# Editing an antibody against a helix-turn-helix regulator

The starting design is an antibody Fv modelled against a helix-turn-helix transcriptional regulator from a Chloroflexota bacterium. All structures and binding effects here are computed predictions, not measurements.

Target: MKTGSSAPRVWLNPVAVWELLDRLDISQNQLARLAGISPGHLSLLMNGKRSPAPGVRRRLMKALGVDDFHVLFVMERPAAADWSAETTTTPKRKKGDTQGHSE

Starting design: VH: EVQLVQSGAEVKKPGASVKVSCKASGYISKLSILYWVRQAPGQGLEWIGEIFRPVLITNFNEKFKSRATLTVDTSTSTAYLELSSLRSEDTAVYYCARISGDIYWGQGTLVTVSS VL: DIQMTQSPSSLSASVGDRVTITCKASQNKDSTLAWFQQKPGKAPKGLIRSKTTLYSGVPSRFSGSGSGTDFTLTISSLQPEDFATYYCQQRGNTSLTFGQGTKVEIK

Computed backbone of the complex, before any changes:
Amino acid sequence: MKTGSSAPRVWLNPVAVWELLDRLDISQNQLARLAGISPGHLSLLMNGKRSPAPGVRRRLMKALGVDDFHVLFVMERPAAADWSAETTTTPKRKKGDTQGHSE
Amino acid sequence: EVQLVQSGAEVKKPGASVKVSCKASGYISKLSILYWVRQAPGQGLEWIGEIFRPVLITNFNEKFKSRATLTVDTSTSTAYLELSSLRSEDTAVYYCARISGDIYWGQGTLVTVSS
Amino acid sequence: DIQMTQSPSSLSASVGDRVTITCKASQNKDSTLAWFQQKPGKAPKGLIRSKTTLYSGVPSRFSGSGSGTDFTLTISSLQPEDFATYYCQQRGNTSLTFGQGTKVEIK
């Protein structure tokens, strides 16, 4: 099939979360309660062992009063080789689809 | 710098309610905790409850849970504590505090409950 | 509910003394601990949060330490403005508890 699974993964930035917990002087478990997720679930997110689903991301943003996605989350970059390969900023049509444009 | 200014002293009869306000001035972080503490004459500090902004989730000392209501009005930067079914042992100075990096305290509001 | 016990309940000290106040929690829960100073007729003032971190503007002669259920506030060299009542506070998951206070008086 196609590489639908090739979409970048989203990860929680634990440093940003720690800064916000420090501002409130609350624990990670207390944040889990405010965000309506289990302490175990939040621990997996903080340790980079699980990617937060869209609903979980919205709850964390709401709980922490964050309107900017990039304050709390990091998108996984494509592998470095993709840049050097230069292939497929994929625009569009096929063969001649080329796409088509040159620099 | 944030300043918290509370409403003035109140005298109430047993069975009444009181609503104490706590207005913040200066820049106010969207993410904060507002909590309320009281101090009876000659006694220590007693936590009443708190409200988390912006989610507006509350926690209460079980002692007050059935009688206390905490609200915020973001348009006026004012938090409120309402305490109902007052008794003489509710006579105290009521303080608000705001946590967001630092902690800021209001000046206190004396509530006197007497027959 | 977590209970906080401070000791001593009061002490007398001279300017320049090292003062130590302890606070014991009834349980070791996933929680944070703070220290406050209060002078008569005034609102409390934050000294320490997260067990060891000084609030902004608090002199470095104040320090916090401890772990588990035992916590300590230390004033390394007592100054005239430090005569006050000191409270510890522990934040649990859904609750917040103050110790009963320690009054530091001038000898």

Numbering runs sequentially along each chain, and antibody residues always carry a chain label. The heavy chain covers a hydrophobic patch formed by target Leu20, Leu24, Leu34 and Leu64, with a salt bridge from heavy-chain Lys30 to target Asp67 at its edge. The light chain meets a more polar stretch, from target Asp22 and Asp25 to Gln30 and Arg33.

## 1. Light-chain R91K and N93D

Both edits fall in CDR-L3, where light-chain Arg91 packs against target Ile26 and Gln30, and light-chain Asn93 grazes Asn29, Gln30 and Arg33. According to the structural model, the pair decreases binding. No reliable pose emerges, so the cause is unclear, and the starting design remains the running best.

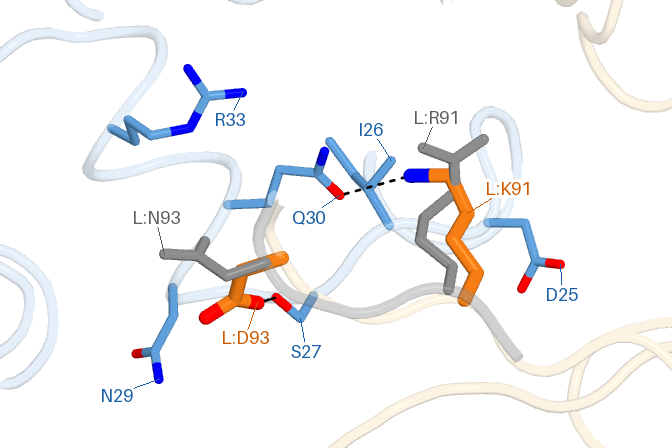
Light-chain R91K and N93D near target Ile26, Gln30 and Arg33, with old side chains gray, new ones orange and target residues blue. Throughout, dashed lines are the polar contacts of just the one model drawn; the text follows the consensus of the predictions, so the two can differ.

## 2. Light-chain N93E

Consider N93E alone, replacing the light-chain asparagine that skims target Asn29, Gln30 and Arg33. It is predicted to improve binding greatly and is carried forward. Glutamate only brushes Gln30 and Arg33, so contacts do not explain the gain. Its long acidic side chain may feel the charge of Arg33, although no salt bridge appears.

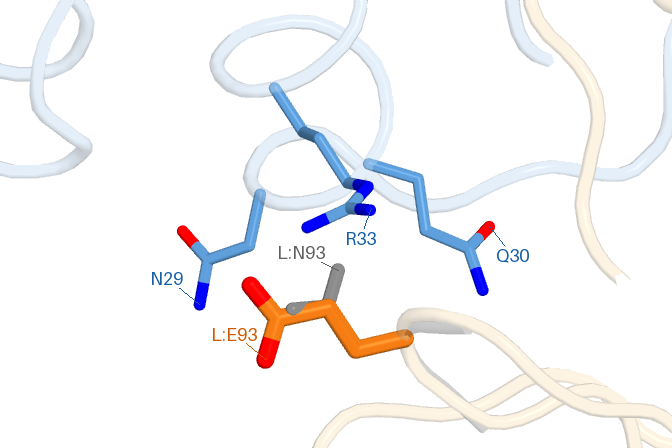
Light-chain N93E beside target Asn29, Gln30 and Arg33.

## 3. Light-chain D30H

Light-chain Asp30, in CDR-L1, packs against target Asn29 and hydrogen-bonds to it. The complex bearing D30H is likely looser than with the running best, so the edit is dropped. Histidine makes no lasting target contact, suggesting that its ring cannot replace the compact carboxylate as a partner for Asn29.

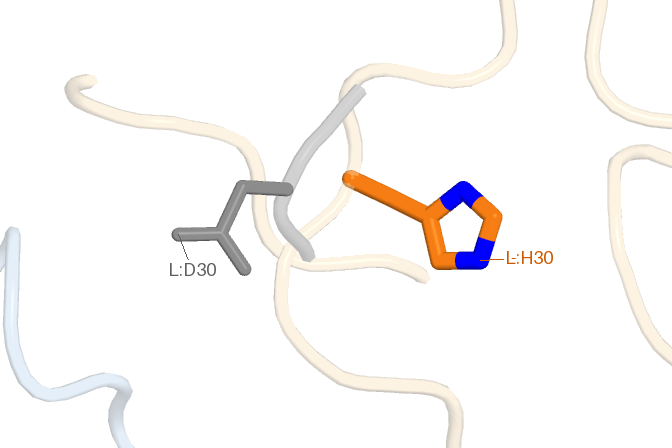
Light-chain D30H, with the old binder overlaid on the new pose and no target residue close enough to draw.

## 4. Heavy-chain L31V and light-chain D30N

Heavy-chain Leu31, in CDR-H1, nestles among target Leu20, Leu24 and Leu64, while light-chain Asp30 bonds to Asn29. The binder carrying L31V and D30N is predicted to underperform the running best by a wide margin. Its pose is uncertain. Valine may be too short for the leucine cluster, but the lost aspartate charge could also matter.

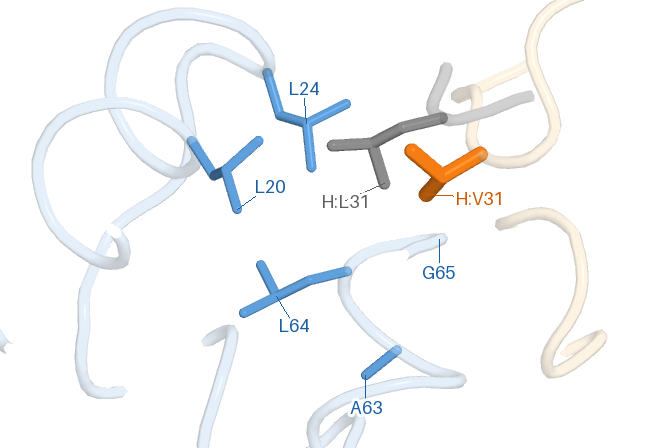
Heavy-chain L31V among target Leu20, Leu24 and Leu64.

## 5. Heavy-chain S100N and light-chain K29D

Heavy-chain Ser100, in CDR-H3, lightly touches target Arg23; light-chain Lys29, in CDR-L1, has no regular partner. If S100N and K29D go ahead, the running best is expected to remain much the better binder. The asparagine gains a hydrogen bond to Arg23, and the aspartate stays out of contact. Elsewhere, light-chain Thr32 leaves Ile26 and light-chain Ser50 loses its backbone bond to Asp25. An added hydrogen bond does not guarantee a predicted gain.

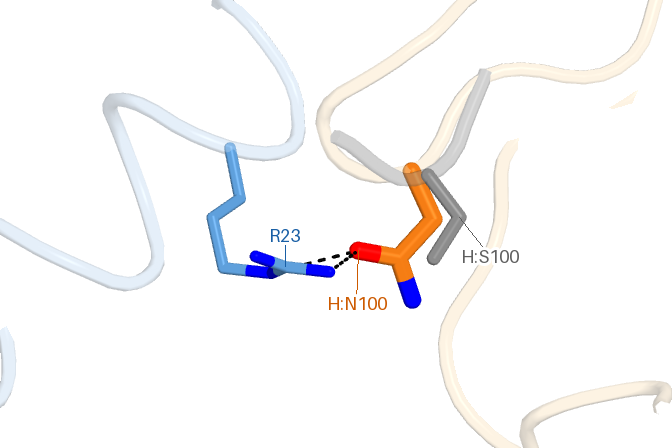
Heavy-chain S100N beside target Arg23, with the old binder overlaid on the new pose.

## 6. Heavy-chain I99L and light-chain E93S

Heavy-chain Ile99, in CDR-H3, rests on target Leu24, and light-chain Glu93 brushes Gln30 and Arg33. The model suggests that I99L with E93S leaves affinity far lower than before. Both replacements keep the same contacts, which therefore explain little. Losing the glutamate is a plausible cause, given trial 2, but it is not tested separately.

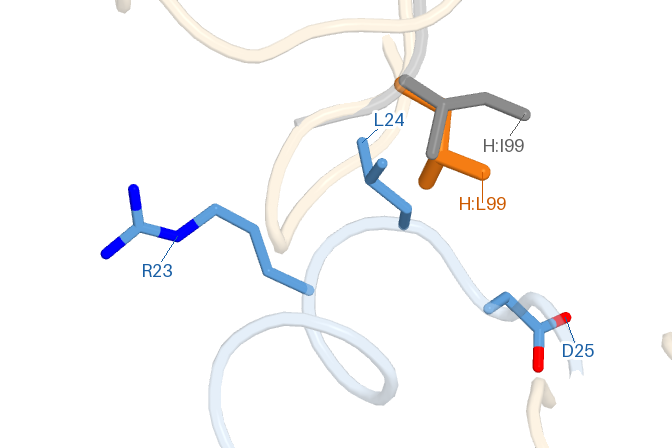
Heavy-chain I99L near target Arg23, Leu24 and Asp25.

## 7. Heavy-chain I57Q and light-chain R49Q

Heavy-chain Ile57, in CDR-H2, packs against target Leu34. Light-chain Arg49, a framework residue, forms a salt bridge and a hydrogen bond with Asp22, the latter to its backbone, and leans on Asp25. According to the model, the two glutamines sharply decrease binding. No dependable pose results. Removing either a hydrophobic contact or a charge pair could be responsible.

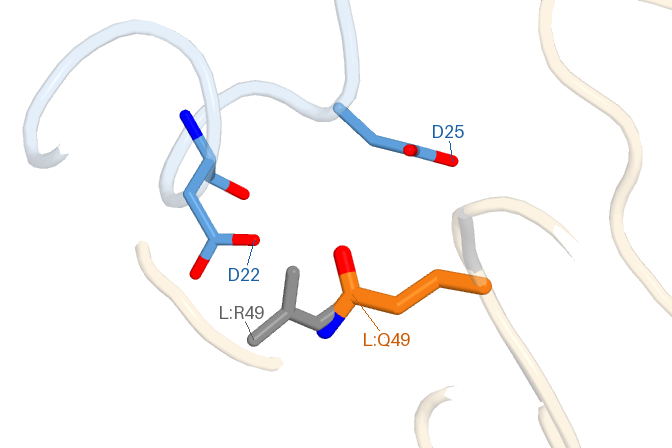
Light-chain R49Q, overlaid on the earlier pose, near target Asp22 and Asp25.

## 8. Heavy-chain L31I and light-chain R49Y

Consider L31I with R49Y, changing the heavy-chain leucine that meets target Leu20, Leu24 and Leu64 and the light-chain arginine paired with Asp22. Predicted binding worsens greatly, and the pose is unresolved. Tyrosine cannot form the salt bridge, and isoleucine branches closer to the backbone than leucine, so either may fit poorly.

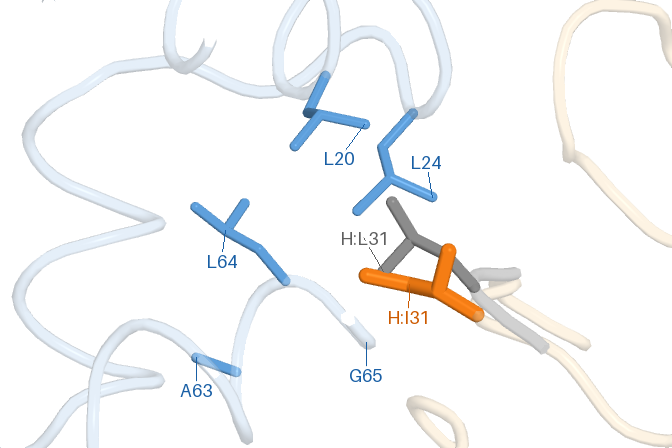
Heavy-chain L31I, overlaid on the earlier pose, among target Leu20, Leu24 and Leu64.

## 9. Heavy-chain P54S and I99K

Heavy-chain Pro54, in CDR-H2, lies against target Gly65, and heavy-chain Ile99 against Leu24. The complex bearing P54S and I99K is likely tighter than with the running best, and both edits are kept.

Serine hydrogen-bonds to the backbone of target Ala63. Lysine retains Leu24 and reaches Asp25, plausibly because it combines a hydrocarbon stem with a positive tip. Heavy-chain Leu31 adds contact with Arg23, and heavy-chain Phe52 with Ile26. The two light-chain contacts lost in trial 5 disappear here too, so they seem dispensable. Neither edit can take sole credit.

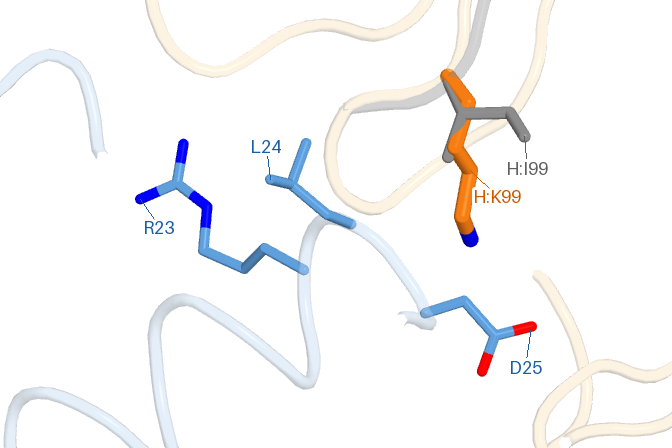
Heavy-chain I99K near target Arg23, Leu24 and Asp25.

## 10. Heavy-chain F52L and light-chain R91Y

Heavy-chain Phe52, in CDR-H2, spans target Ile26 and Leu34, and light-chain Arg91 also touches Ile26. The binder carrying F52L and R91Y is predicted to fall far short of the running best. It has no convincing pose. Shrinking the aromatic side chain or removing the positive charge might unsettle the region around Ile26.

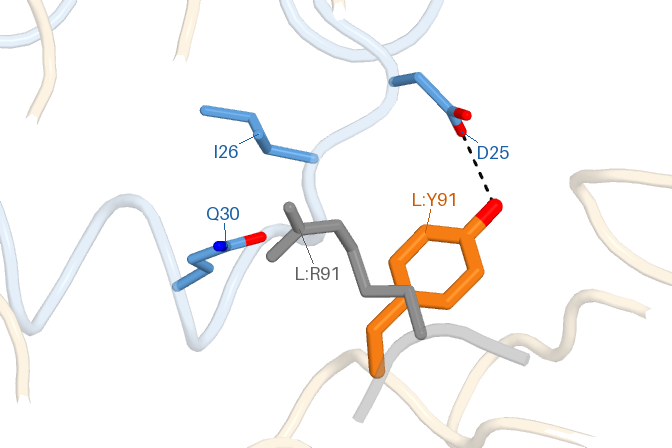
Light-chain R91Y near target Asp25, Ile26 and Gln30.

## 11. Heavy-chain I28T and light-chain S50L

Heavy-chain Ile28, in CDR-H1, makes no consistent target contact; light-chain Ser50, in CDR-L2, hydrogen-bonds to target Asp25. If I28T and S50L go ahead, the running best is expected to be outperformed, so both are adopted.

Threonine stays clear of the target, while leucine trades the hydrogen bond for packing against Asp25. Heavy-chain Phe52 gains Leu24 and heavy-chain Val55 gains Ala63, although heavy-chain Lys30 leaves Gly65. Closer packing may explain the result, but the edits' shares are unknown.

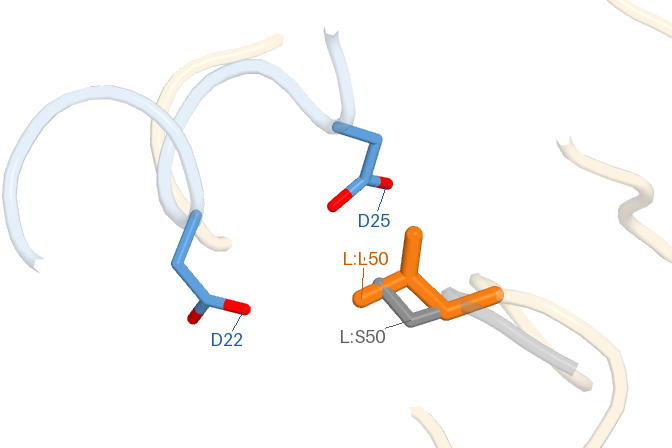
Light-chain S50L near target Asp22 and Asp25.

## 12. Heavy-chain I33T and S54V

Heavy-chain Ile33, in CDR-H1, packs against target Leu24, and heavy-chain Ser54 bonds to the Ala63 backbone. The model suggests that I33T with S54V leaves affinity much lower. No trustworthy pose is found. Both swaps may mismatch their surroundings: threonine brings a hydroxyl to a hydrophobic contact, and valine removes one from a polar contact.

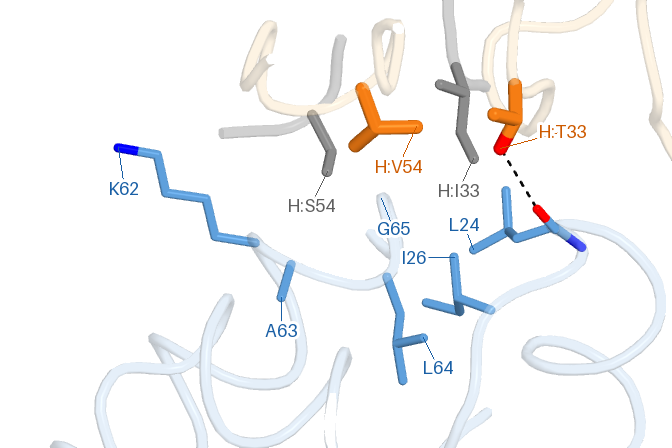
Heavy-chain I33T and S54V near target Leu24, Ile26 and Ala63.

## 13. Heavy-chain L31F and K99W

Heavy-chain Leu31 contacts target Leu20, Arg23, Leu24 and Leu64. Heavy-chain Lys99 packs against Leu24 and Asp25, now with a salt bridge to the latter. According to the model, L31F with K99W greatly decreases binding. The pose is uncertain; two large rings may crowd Leu24, and tryptophan gives up the charge pair.

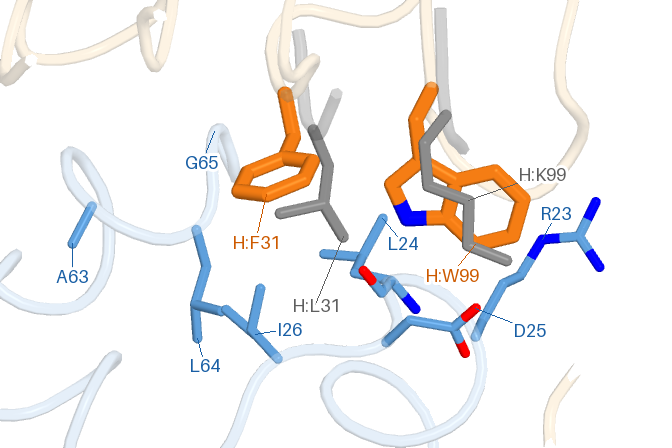
Heavy-chain L31F and K99W around target Leu24, Asp25 and Leu64.

## 14. Heavy-chain S100D and light-chain R91N

Consider S100D with R91N. Heavy-chain Ser100 now hydrogen-bonds to target Arg23, and light-chain Arg91 packs against Ile26 and Gln30. The pair is predicted to worsen binding considerably.

The aspartate merely grazes Arg23 despite their opposite charges, and the asparagine bonds to the Asp25 backbone. Light-chain Leu50 gains Asp22, but heavy-chain Phe52 and Lys99 lose Leu24, and light-chain Gly92 loses its bond to Gln30. These wider losses may outweigh the new contacts.

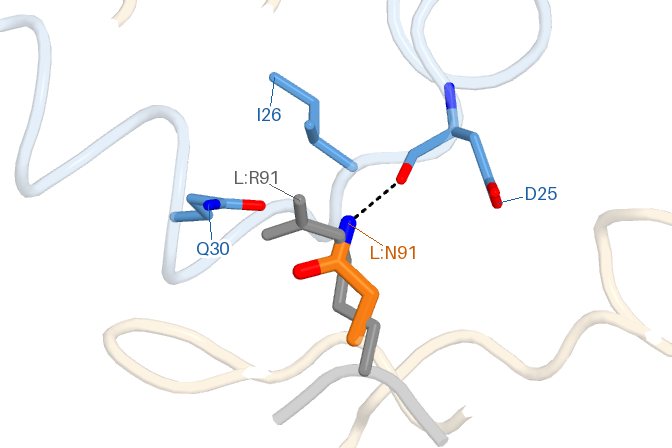
Light-chain R91N near target Asp25, Ile26 and Gln30, in the variant with heavy-chain S100D.

## 15. Light-chain R91K

Here R91K alone replaces the light-chain arginine lying against target Ile26 and Gln30. The complex is likely about as tight as with the running best, which stays unchanged. Lysine only skims Asp25 and Ile26, so length and positive charge may matter more than exact packing. This casts suspicion on N93D in trial 1, though the background differs.

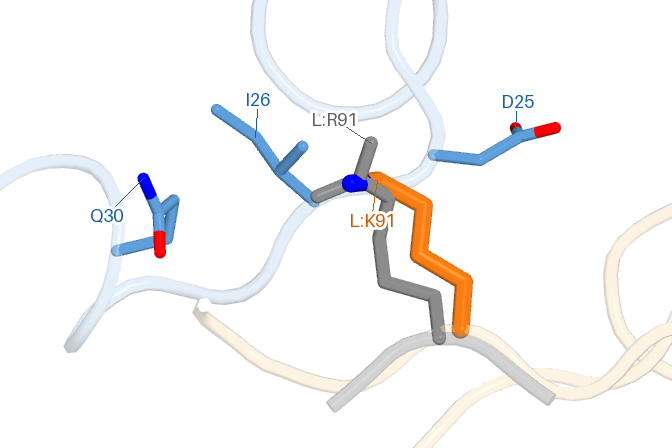
Light-chain R91K near target Asp25, Ile26 and Gln30.

## 16. Light-chain L50F and E93I

Light-chain Leu50 packs against target Asp25, and light-chain Glu93 now makes a backbone hydrogen bond to Gln30. The binder carrying L50F and E93I is predicted to underperform the running best substantially. Phenylalanine hardly reaches Asp25. Isoleucine packs against Asn29 and Gln30, and light-chain Asp30 regains Asn29. These gains apparently cannot offset losing the glutamate, the leucine's fit, or both.

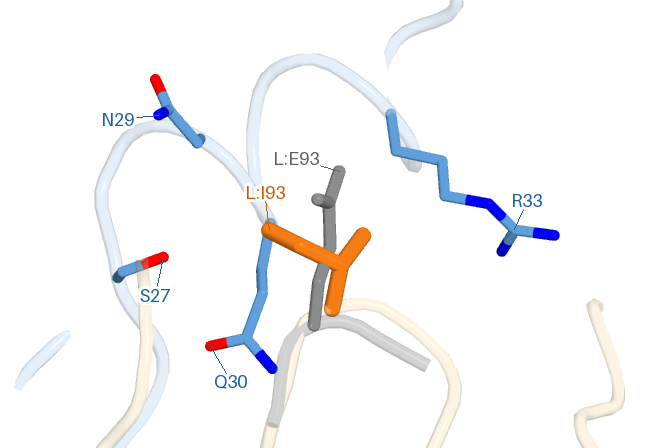
Light-chain E93I near target Asn29, Gln30 and Arg33.

## 17. Heavy-chain I57Y and K99H

Heavy-chain Ile57 touches target Leu34, while heavy-chain Lys99 covers Leu24 and pairs with Asp25. If I57Y and K99H go ahead, the running best is expected to remain far stronger.

Tyrosine keeps Leu34. Histidine keeps the packing and hydrogen-bonds to Asp25 and the Arg23 backbone, but the salt bridge disappears. Light-chain Leu50 gains Asp22, while heavy-chain Phe52 loses Leu24, heavy-chain Val55 loses Ala63 and light-chain Gly92 loses Gln30. The missing charge or the added bulk may shift the fit.

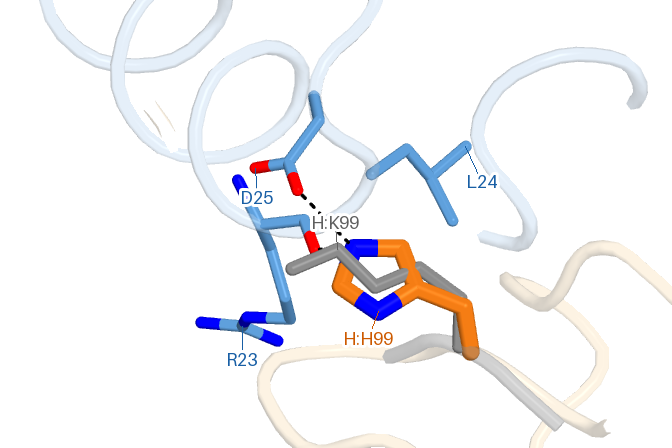
Heavy-chain K99H near target Arg23, Leu24 and Asp25.

## 18. Light-chain R91N

R91N alone replaces the light-chain arginine that packs against target Ile26 and Gln30. The model suggests that it leaves affinity far lower, and the edit is dropped. No reliable pose emerges. Since lysine is tolerated, asparagine probably lacks the necessary reach or charge, and this edit could account for trial 14 by itself.

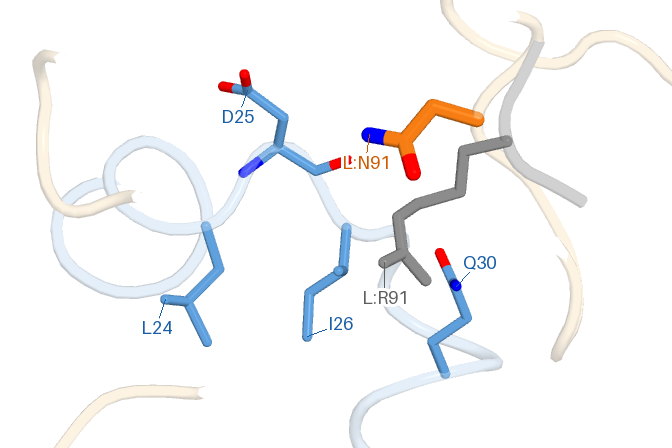
Light-chain R91N, overlaid on the earlier pose, near target Asp25, Ile26 and Gln30.

## What this target wants from a binder

The overall best is the design from trial 11, carrying heavy-chain I28T, P54S and I99K with light-chain S50L and N93E. It has a confidently modelled interface and is predicted to bind far better than the start.

Final design: VH: EVQLVQSGAEVKKPGASVKVSCKASGYTSKLSILYWVRQAPGQGLEWIGEIFRSVLITNFNEKFKSRATLTVDTSTSTAYLELSSLRSEDTAVYYCARKSGDIYWGQGTLVTVSS VL: DIQMTQSPSSLSASVGDRVTITCKASQNKDSTLAWFQQKPGKAPKGLIRLKTTLYSGVPSRFSGSGSGTDFTLTISSLQPEDFATYYCQQRGETSLTFGQGTKVEIK

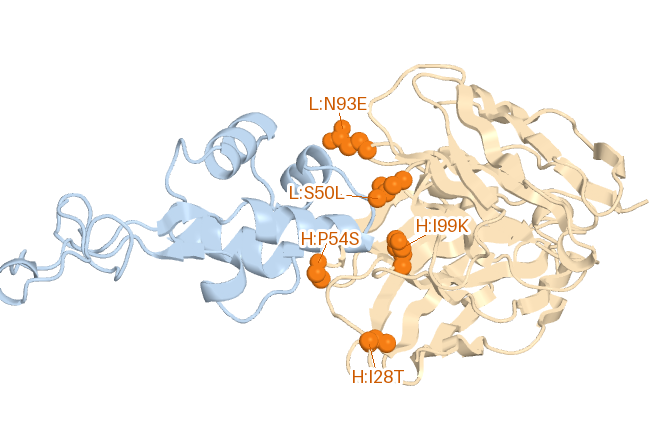
The whole final complex, with the target pale blue, the binder pale orange and side chains that differ from the start as orange spheres.

The predictions favor a hydrophobic center, with heavy-chain Leu31, Ile33, Phe52, Val55 and Ile57 covering target Leu20, Leu24, Ile26, Leu34 and Leu64. At its rim, small hydroxyl side chains fit: heavy-chain Ser54 for the target's Ala63 backbone and heavy-chain Ser100 for Arg23.

They also favor long positive side chains facing the target's aspartates: light-chain Arg49 at Asp22 and Asp25, heavy-chain Lys99 at Asp25, and heavy-chain Lys30 at Asp67. Light-chain Leu50 adds packing on Asp25. Single edits give the clearest evidence, supporting light-chain glutamate at 93, arginine or lysine at 91, and aspartate over histidine at 30.

The predictions argue against removing these charges, reshaping heavy-chain Leu31, making the hydrophobic center polar, or adding aromatic bulk around target Leu24 and Asp25. Most of those warnings come from paired edits, so they are less certain for any one position.